# Side-chain swaps in a minibinder against a tRNA methyltransferase

The target was tRNA (adenine(22)-N(1))-methyltransferase from Lachnospiraceae, or possibly one domain of it.

Target sequence: MLLSDRMRAVSELVQPCKSIADIGCDHGYVAMELVRSKVCRHVIAMDINSGPLDRAKQNIVEYDMQDYIQTRLSDGVSALQAGEVEGIICAGMGGRLILSILEQGRDLISGMKQVVLQPQSELAEVRNYLRKKGFLIDKEDLVYEDGKYYPMMRALPGAFGRLEWQIGGNLEQKCKKSGVYRNGIPAYRQPFAISEISREEVQRLTRVQDTYGPCLLTMAHPILKRYLLWQKANLERIRENLLCQKQMTDRQQQRVEELDERLSDIVFCLYCYFK

The site spanned helices, strands and loops. It mixed nonpolar target residues, such as Leu136, Phe160, Phe192, Ile197 and Val202, with charged ones, such as Arg131, Lys139 and Arg189. The binder was a 94-residue minibinder built from strands, loops and a helix.

Starting binder sequence: MSILDLEEGIFFVIFIEIDGDQVFILAKRDEETGDLDVLAVRFSEDEEDAEPKKYSFVVDEDGVFHLNPDEEVDEKLANALEILVDYIREELGL

The two are predicted to dock like this:
Amino acid sequence: MLLSDRMRAVSELVQPCKSIADIGCDHGYVAMELVRSKVCRHVIAMDINSGPLDRAKQNIVEYDMQDYIQTRLSDGVSALQAGEVEGIICAGMGGRLILSILEQGRDLISGMKQVVLQPQSELAEVRNYLRKKGFLIDKEDLVYEDGKYYPMMRALPGAFGRLEWQIGGNLEQKCKKSGVYRNGIPAYRQPFAISEISREEVQRLTRVQDTYGPCLLTMAHPILKRYLLWQKANLERIRENLLCQKQMTDRQQQRVEELDERLSDIVFCLYCYFK
Amino acid sequence: MSILDLEEGIFFVIFIEIDGDQVFILAKRDEETGDLDVLAVRFSEDEEDAEPKKYSFVVDEDGVFHLNPDEEVDEKLANALEILVDYIREELGL
């Protein structure tokens, strides 16, 4: 079975589950790998175009997986019903399309256990959307293939998506009734020796995590280090070319300031996460 | 805060929004007790010059939260912390 390193990495992000939908299924190889590896019991291979679906159906029959994988014509998640799948996969898509699918399917997706994404663009915007909508990005991977870097992520919907009060959920009351206030909290050390947290530091941490990946940074992913070094050299070259001009327009000066911020963020990541 | 000053053993770093406020949540496991040390720092969106509100607490091995008695935690933050801690405990097999 022909599965690229990129699509194998996407498949490996999937948390074991009973059912999942592969949105934009192409030839169906991700769906077949999930069944073959016993990560998923059932997969719905979905595409907006009948051509890819017909190819996927042929492959599913060839590998004798028609009892585990069905095909379905769908615009994004529009052909899915609530509770039908425990998650979705959106791989090999532009980030704007992924954002459109996530937003249009918001109510459906909020009830799922996982979303596995491989956006080909707008990575920071996708991660920002996930954070603002209460998803937890709990696992990431990065693959270098055919001269390109392919980041991917697993996000858990509903982790923080319900910020409104839940009936019977009163953390403050539960803590006070434990009785530990007599011995525990006053006697416990401060859990962190972080005495100075500035808004600028929080903004930088948010920005670098959205841009480069919270999990990729925390694990000090070696391919991310390669990407950061490459990007640093590239941005330095662009910056030098701009600074060699005797007169810069206001737009060019703004561009230099933007490059300086990006370079500063990359140096921060390399120093703090990749020591 | 500088990222350079973060303690070794930080298990989890997350940023969420509650009513427009940015909330920075850190968690680590105390290796000697097995407890989770949690810090949440909330920056007011409307009052840029206001000191951020800090919430520090411990979650013991039974999942019971131990708060400073003088701290007040609103319902939305309490719910987010409960969800986060449940997730972390599940990942740790607790």

All structures and binding effects described here were predicted by computer, not measured at the bench. Each variant was made from, and compared with, the best design so far, called the baseline. The first baseline was the starting binder, which could not be placed on the target with confidence.

## Glu48Tyr/Tyr87Leu

Between Glu48Tyr/Tyr87Leu and the baseline, the predicted binding advantage went to the baseline. The binder traded a negative charge for an aromatic ring at loop position 48, and lost a ring and hydroxyl at helix position 87. Neither design had a reliable pose, so contacts could not explain the loss. Both swaps were dropped.

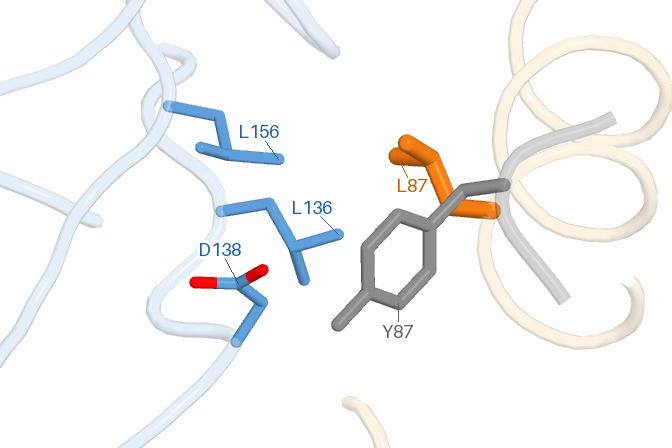
Tyr87Leu is shown with target Leu136, Asp138 and Leu156, with the old side chain gray, the new one orange and target residues blue. The close-ups each come from a single predicted structure, whose polar contacts are dashed; only those that persist from model to model count as bonds in the text.

## Ser2Asn/Glu7Tyr

Computationally, the binder carrying Ser2Asn/Glu7Tyr bound comparably to the baseline. Both swaps lay in the binder's opening loop, where a hydroxyl became an amide and an acid became an aromatic ring. Placement on the target remained uncertain, and the baseline stood.

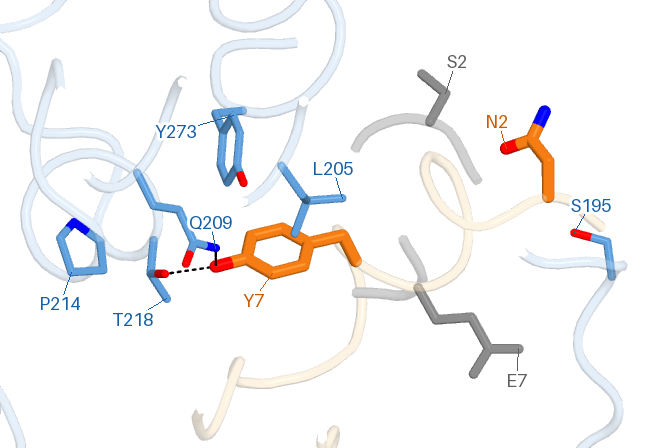
Ser2Asn/Glu7Tyr is shown with target Ser195, Leu205, Gln209, Pro214, Thr218 and Tyr273, the old binder laid onto the new pose.

## Ala78Phe

Predicted binding strength for the Ala78Phe variant seemed level with the baseline. The swap replaced a methyl group on the binder's helix with a large nonpolar side chain. Such bulk generally helps when it has a surface to settle against, but no dependable pose showed whether it found one. Ala78 stayed.

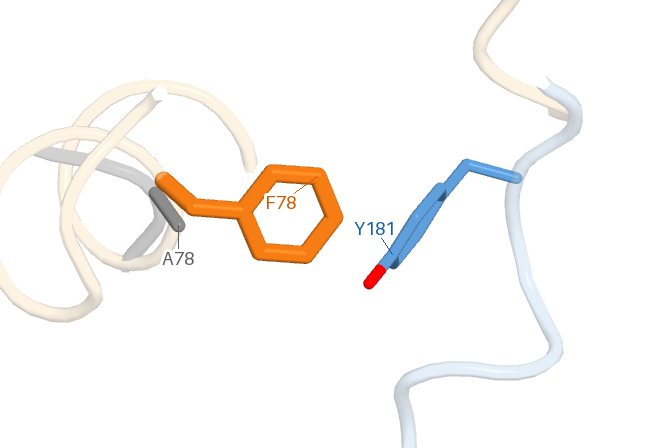
Ala78Phe is shown with target Tyr181, the old binder laid onto the new pose.

## Phe43Tyr/Ile83Leu

When the binder took on Phe43Tyr/Ile83Leu, the result was a predicted loss of binding. Both swaps were conservative, adding a hydroxyl to a ring on the third strand and moving the branch point of a helix side chain. Even small changes can disturb packing, though no trustworthy contacts were available to test that idea. Neither was kept.

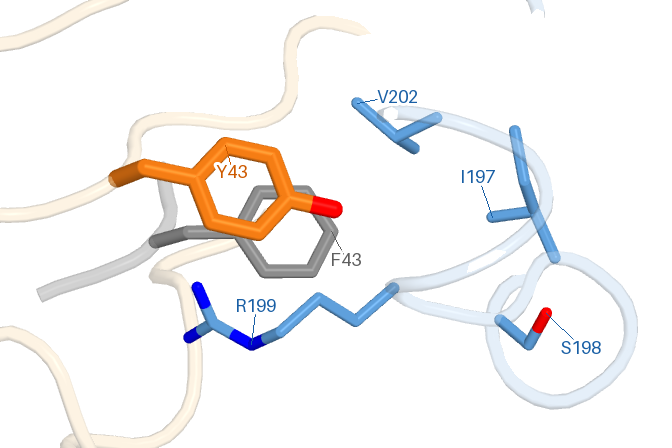
Phe43Tyr is shown with target Ile197, Ser198, Arg199 and Val202.

## Asn68Asp

Applied to this binder, Asn68Asp was predicted to be detrimental to binding. The swap nearly preserved the shape of a loop residue while replacing a hydrogen-bond donor with a negative charge. That suggested chemistry mattered more than size here, although the uncertain poses identified no target partner. Asn68 remained.

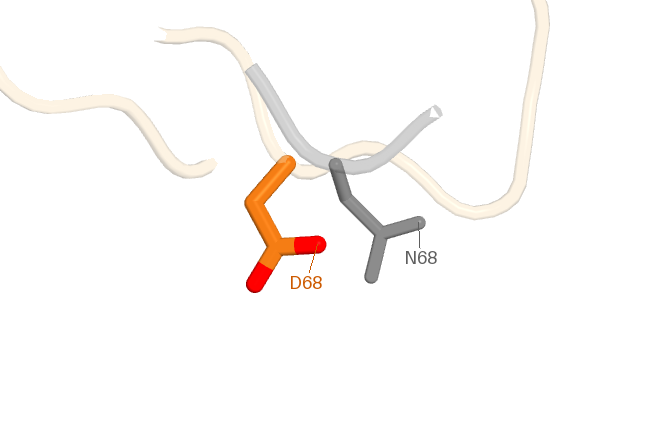
Asn68Asp is shown with the old binder laid onto the new pose and no target residue close enough to draw.

## Phe43Ala/Glu48Asp

Against Phe43Ala/Glu48Asp, the baseline held the advantage in modelled binding. The binder lost the ring at strand position 43, and its acidic loop residue 48 became shorter. Each position had now appeared in two losing variants, but always with a second swap and never in a reliable pose, so neither could be blamed alone. The pair was discarded.

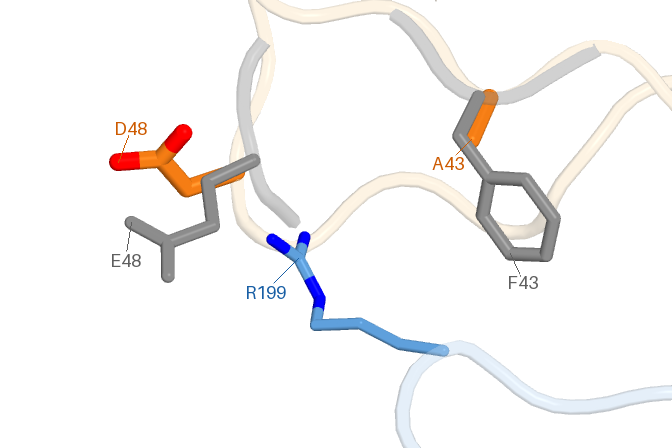
Phe43Ala/Glu48Asp is shown with target Arg199, the old binder laid onto the new pose.

## Lys28Val/Leu84Met

The binder carrying Lys28Val/Leu84Met was computed to bind unfavorably compared with the baseline. A long, positive side chain on its second strand became short and nonpolar, while a branched helix residue became a more flexible one. With both poses uncertain, the cause stayed unresolved, and the starting binder remained the baseline.

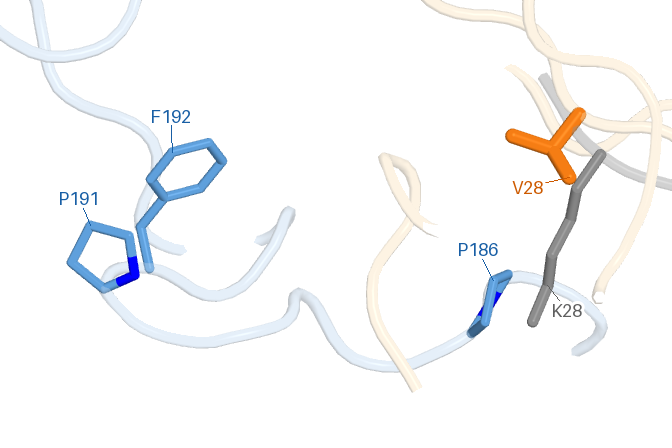
Lys28Val is shown with target Pro186, Pro191 and Phe192.

## Phe24Leu/Glu47Asp

Predicted binding strength for the Phe24Leu/Glu47Asp variant was higher than for the baseline, and the binder now adopted a confident pose. Its Leu24, on the second strand, rested against target Ile197, while its loop residue Asp47 only grazed target Arg199.

Leucine is nonpolar like phenylalanine but smaller, and may have fitted better beside the branched isoleucine. There were no dependable earlier contacts for comparison, however, and neither swap was tested alone. Both went into the new baseline.

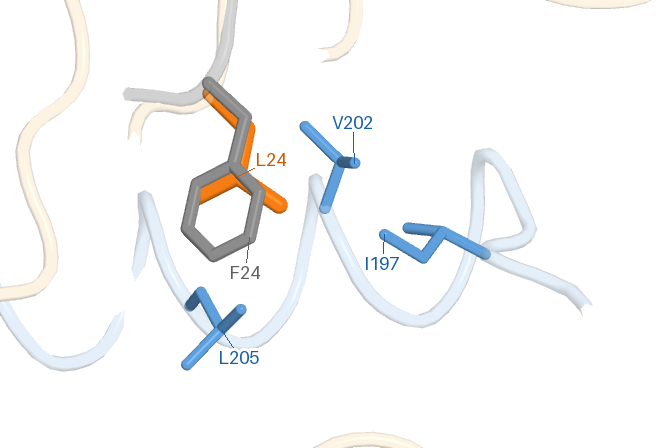
Phe24Leu is shown with target Ile197, Val202 and Leu205.

## Lys28Met/Val38Met

Giving the binder Lys28Met/Val38Met brought a loss of predicted binding. In the baseline, binder Lys28 lay against target Phe192, and binder Val38, on the third strand, brushed target Pro191. The variant could no longer be placed reliably.

Lysine can offer an aromatic ring both a hydrocarbon stem and a positive charge. Valine and methionine both lack that charge, which might explain why both appeared in losing variants, though each came with another swap. The baseline was unchanged.

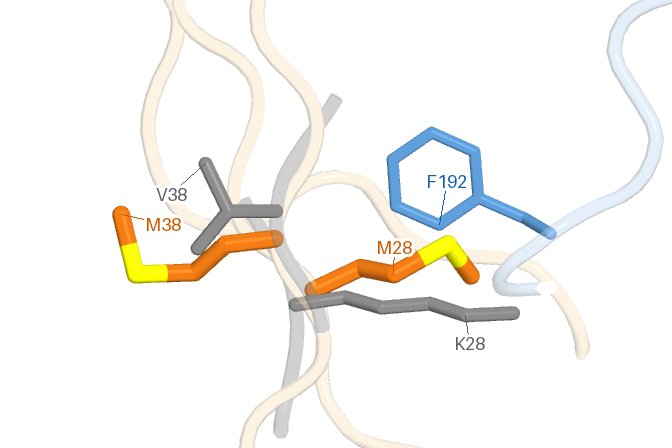
Lys28Met/Val38Met is shown with target Phe192, the variant laid onto the earlier design's pose.

## Phe57Gly/Glu82Lys

Phe57Gly/Glu82Lys was predicted to be severely detrimental to binding. On the binder's helix, Glu82 had leaned on target Asn170 and hydrogen-bonded to it, including to its backbone. Binder Phe57, on the fourth strand, had made only glancing contact with target Tyr188. The variant had no dependable pose.

Reversing the charge could have disrupted the Asn170 bonds, while glycine, which lacks a side chain and tends to destabilize strands, could have loosened the binder's fold. The effects could not be separated, and both swaps were rejected.

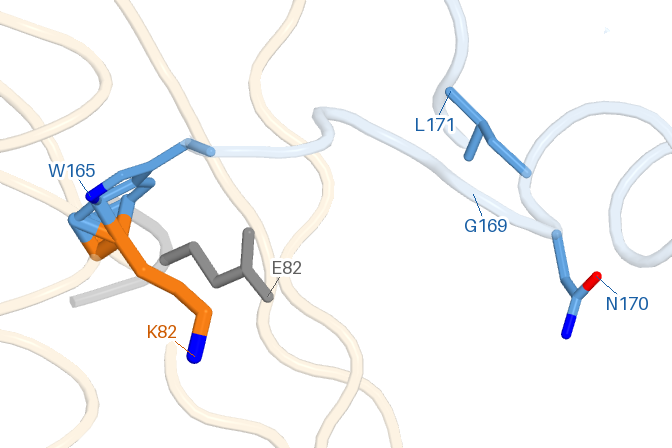
Glu82Lys is shown with target Trp165, Gly169, Asn170 and Leu171.

## Ile14Arg/Gln22Pro

Between Ile14Arg/Gln22Pro and the baseline, a large predicted binding advantage went to the variant. Ile14, on the binder's first strand, had made no consistent target contact. Arg14 hydrogen-bonded to the backbone of target Ile137 and lay against target Pro214 and Thr218, a role suited to its long stem and hydrogen-donating tip. On the second strand, Gln22 had hydrogen-bonded to target Thr206, whereas Pro22 made nonpolar contact with target Val202.

The pose also shifted. Binder Ile10 met target Phe192, and the backbones of binder Met1 and Val13 gained hydrogen bonds to target Glu196 and Tyr273. Binder Phe15, Asp37 and Phe65 lost their packing against target Gln209, Pro191 and Leu171, respectively. The gain may therefore have reflected a broad resettling, and it could be credited only to the pair. Both swaps were carried forward.

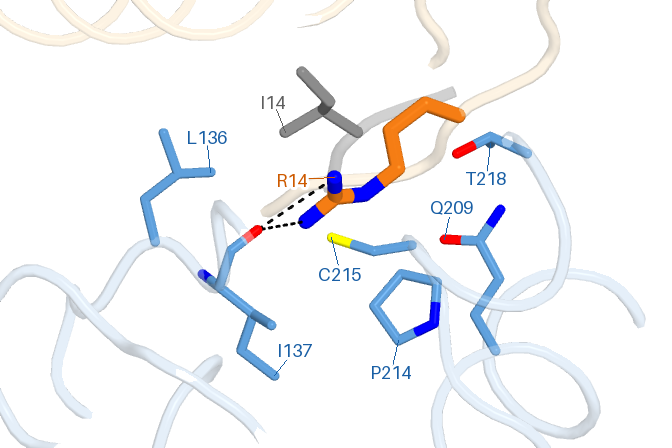
Ile14Arg is shown with target Leu136, Ile137, Gln209, Pro214, Cys215 and Thr218.

## Leu26Met

Computationally, the binder carrying Leu26Met bound less well than the baseline. Either side chain at this second-strand position nestled against target Phe192 and Ile194, so the local contacts did not explain the difference.

The pose moved, however. Binder Asp35 gained a salt bridge to target Arg182, binder His66 lost contact with that arginine, and binder Tyr87 lost its hydrogen bond to the backbone of target Cys215. Branched leucine may have seated the binder better than flexible methionine did. Leu26 was retained.

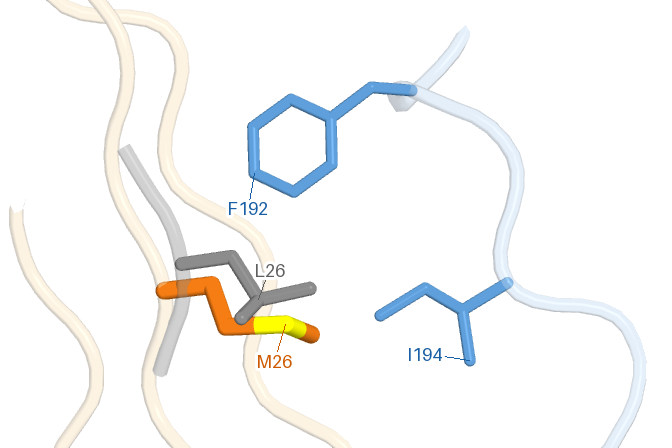
Leu26Met is shown with target Phe192 and Ile194.

## Phe15Val

Modelled binding strength for the Phe15Val variant was far higher than for the baseline. Phe15, on the binder's first strand, had pressed against target Arg131, Val202 and Thr206. Val15 touched target Val202 and Leu205 and preserved the backbone hydrogen bond to target Gln209.

Elsewhere, binder Glu91 gained packing and a salt bridge with target Lys139, and the backbone of binder Glu48 hydrogen-bonded to target Arg199. Binder Met1 lost its bond to target Glu196, and binder Pro22 left target Val202.

This swap came alone, so it earned the credit. Valine favors strands, and its compact shape plausibly matched the two aliphatic target residues better than a bulky ring could. Val15 joined the baseline.

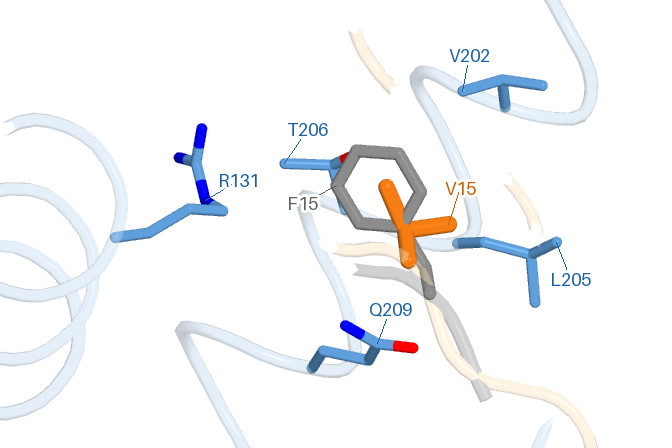
Phe15Val is shown with target Arg131, Val202, Leu205, Thr206 and Gln209.

## Leu4Tyr/Lys76Val

When the binder took on Leu4Tyr/Lys76Val, the computed result was a loss of binding. In its opening loop, Leu4 had touched target Cys272, and Tyr4 also reached target Phe268 and Tyr271. On its helix, Lys76 had rested on target Phe160, whereas the shorter Val76 only skimmed Phe160 and Gly161.

Binder Leu24, Phe43 and Leu84 gained contacts with target Leu205, Ser198 and Phe160, respectively. Binder Ile3 and Phe12 lost theirs with target Ile197 and Thr218, and the backbone bond from binder Val13 to target Tyr273 disappeared. The losses may have outweighed the added aromatic packing, but neither swap was isolated. Both were dropped.

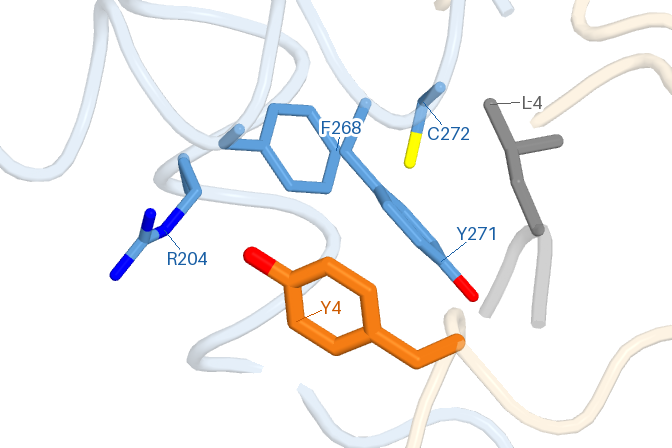
Leu4Tyr is shown with target Arg204, Phe268, Tyr271 and Cys272, the old binder laid onto the new pose.

## The resulting design

The best design overall carried Ile14Arg/Phe15Val/Gln22Pro/Phe24Leu/Glu47Asp. It was predicted to bind far better than the starting binder, with a confidently modelled interface.

Final binder sequence: MSILDLEEGIFFVRVIEIDGDPVLILAKRDEETGDLDVLAVRFSEDDEDAEPKKYSFVVDEDGVFHLNPDEEVDEKLANALEILVDYIREELGL

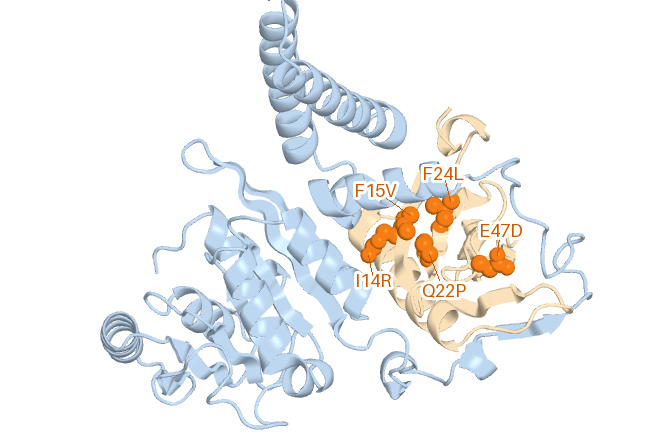
The whole final complex is shown with the target pale blue, the binder pale orange and side chains that differ from the start as orange spheres.

## What this target wants from a binder

The predictions favored compact aliphatic side chains facing target Ile197, Val202 and Leu205. Binder Val15 gave the clearest evidence, while Leu24 was favored together with Asp47. Against target Phe192 and Ile194, leucine was preferred to methionine at binder position 26. Arg14, long enough to reach the target backbone at Ile137, was favored together with Pro22.

Other features rested mainly on the final model. Binder Lys28 and Lys76 laid their long side chains against target Phe192 and Phe160, and binder Phe43 covered target Ile197, Arg199 and Val202. On the binder's helix, nonpolar Ile83 and Leu84 met target Leu136, while Tyr87 hydrogen-bonded to target Cys215 and Thr218. Binder Phe65 and Leu67 paired backbone to backbone with target Lys176. The binder's acidic Glu17, Asp30, Asp35, Asp37, Glu82 and Glu91 formed salt bridges with the target's arginines and lysines.

The predictions argued against a bulky ring at binder position 15, methionine at 26 and aspartate at 68. More tentatively, since the swaps came in pairs, they disfavored replacing binder Lys28, Phe43, Glu48, Lys76 or Tyr87, putting glycine at 57, or reversing the charge at 82. Overall, they favored close nonpolar fit and complementary charge over added bulk.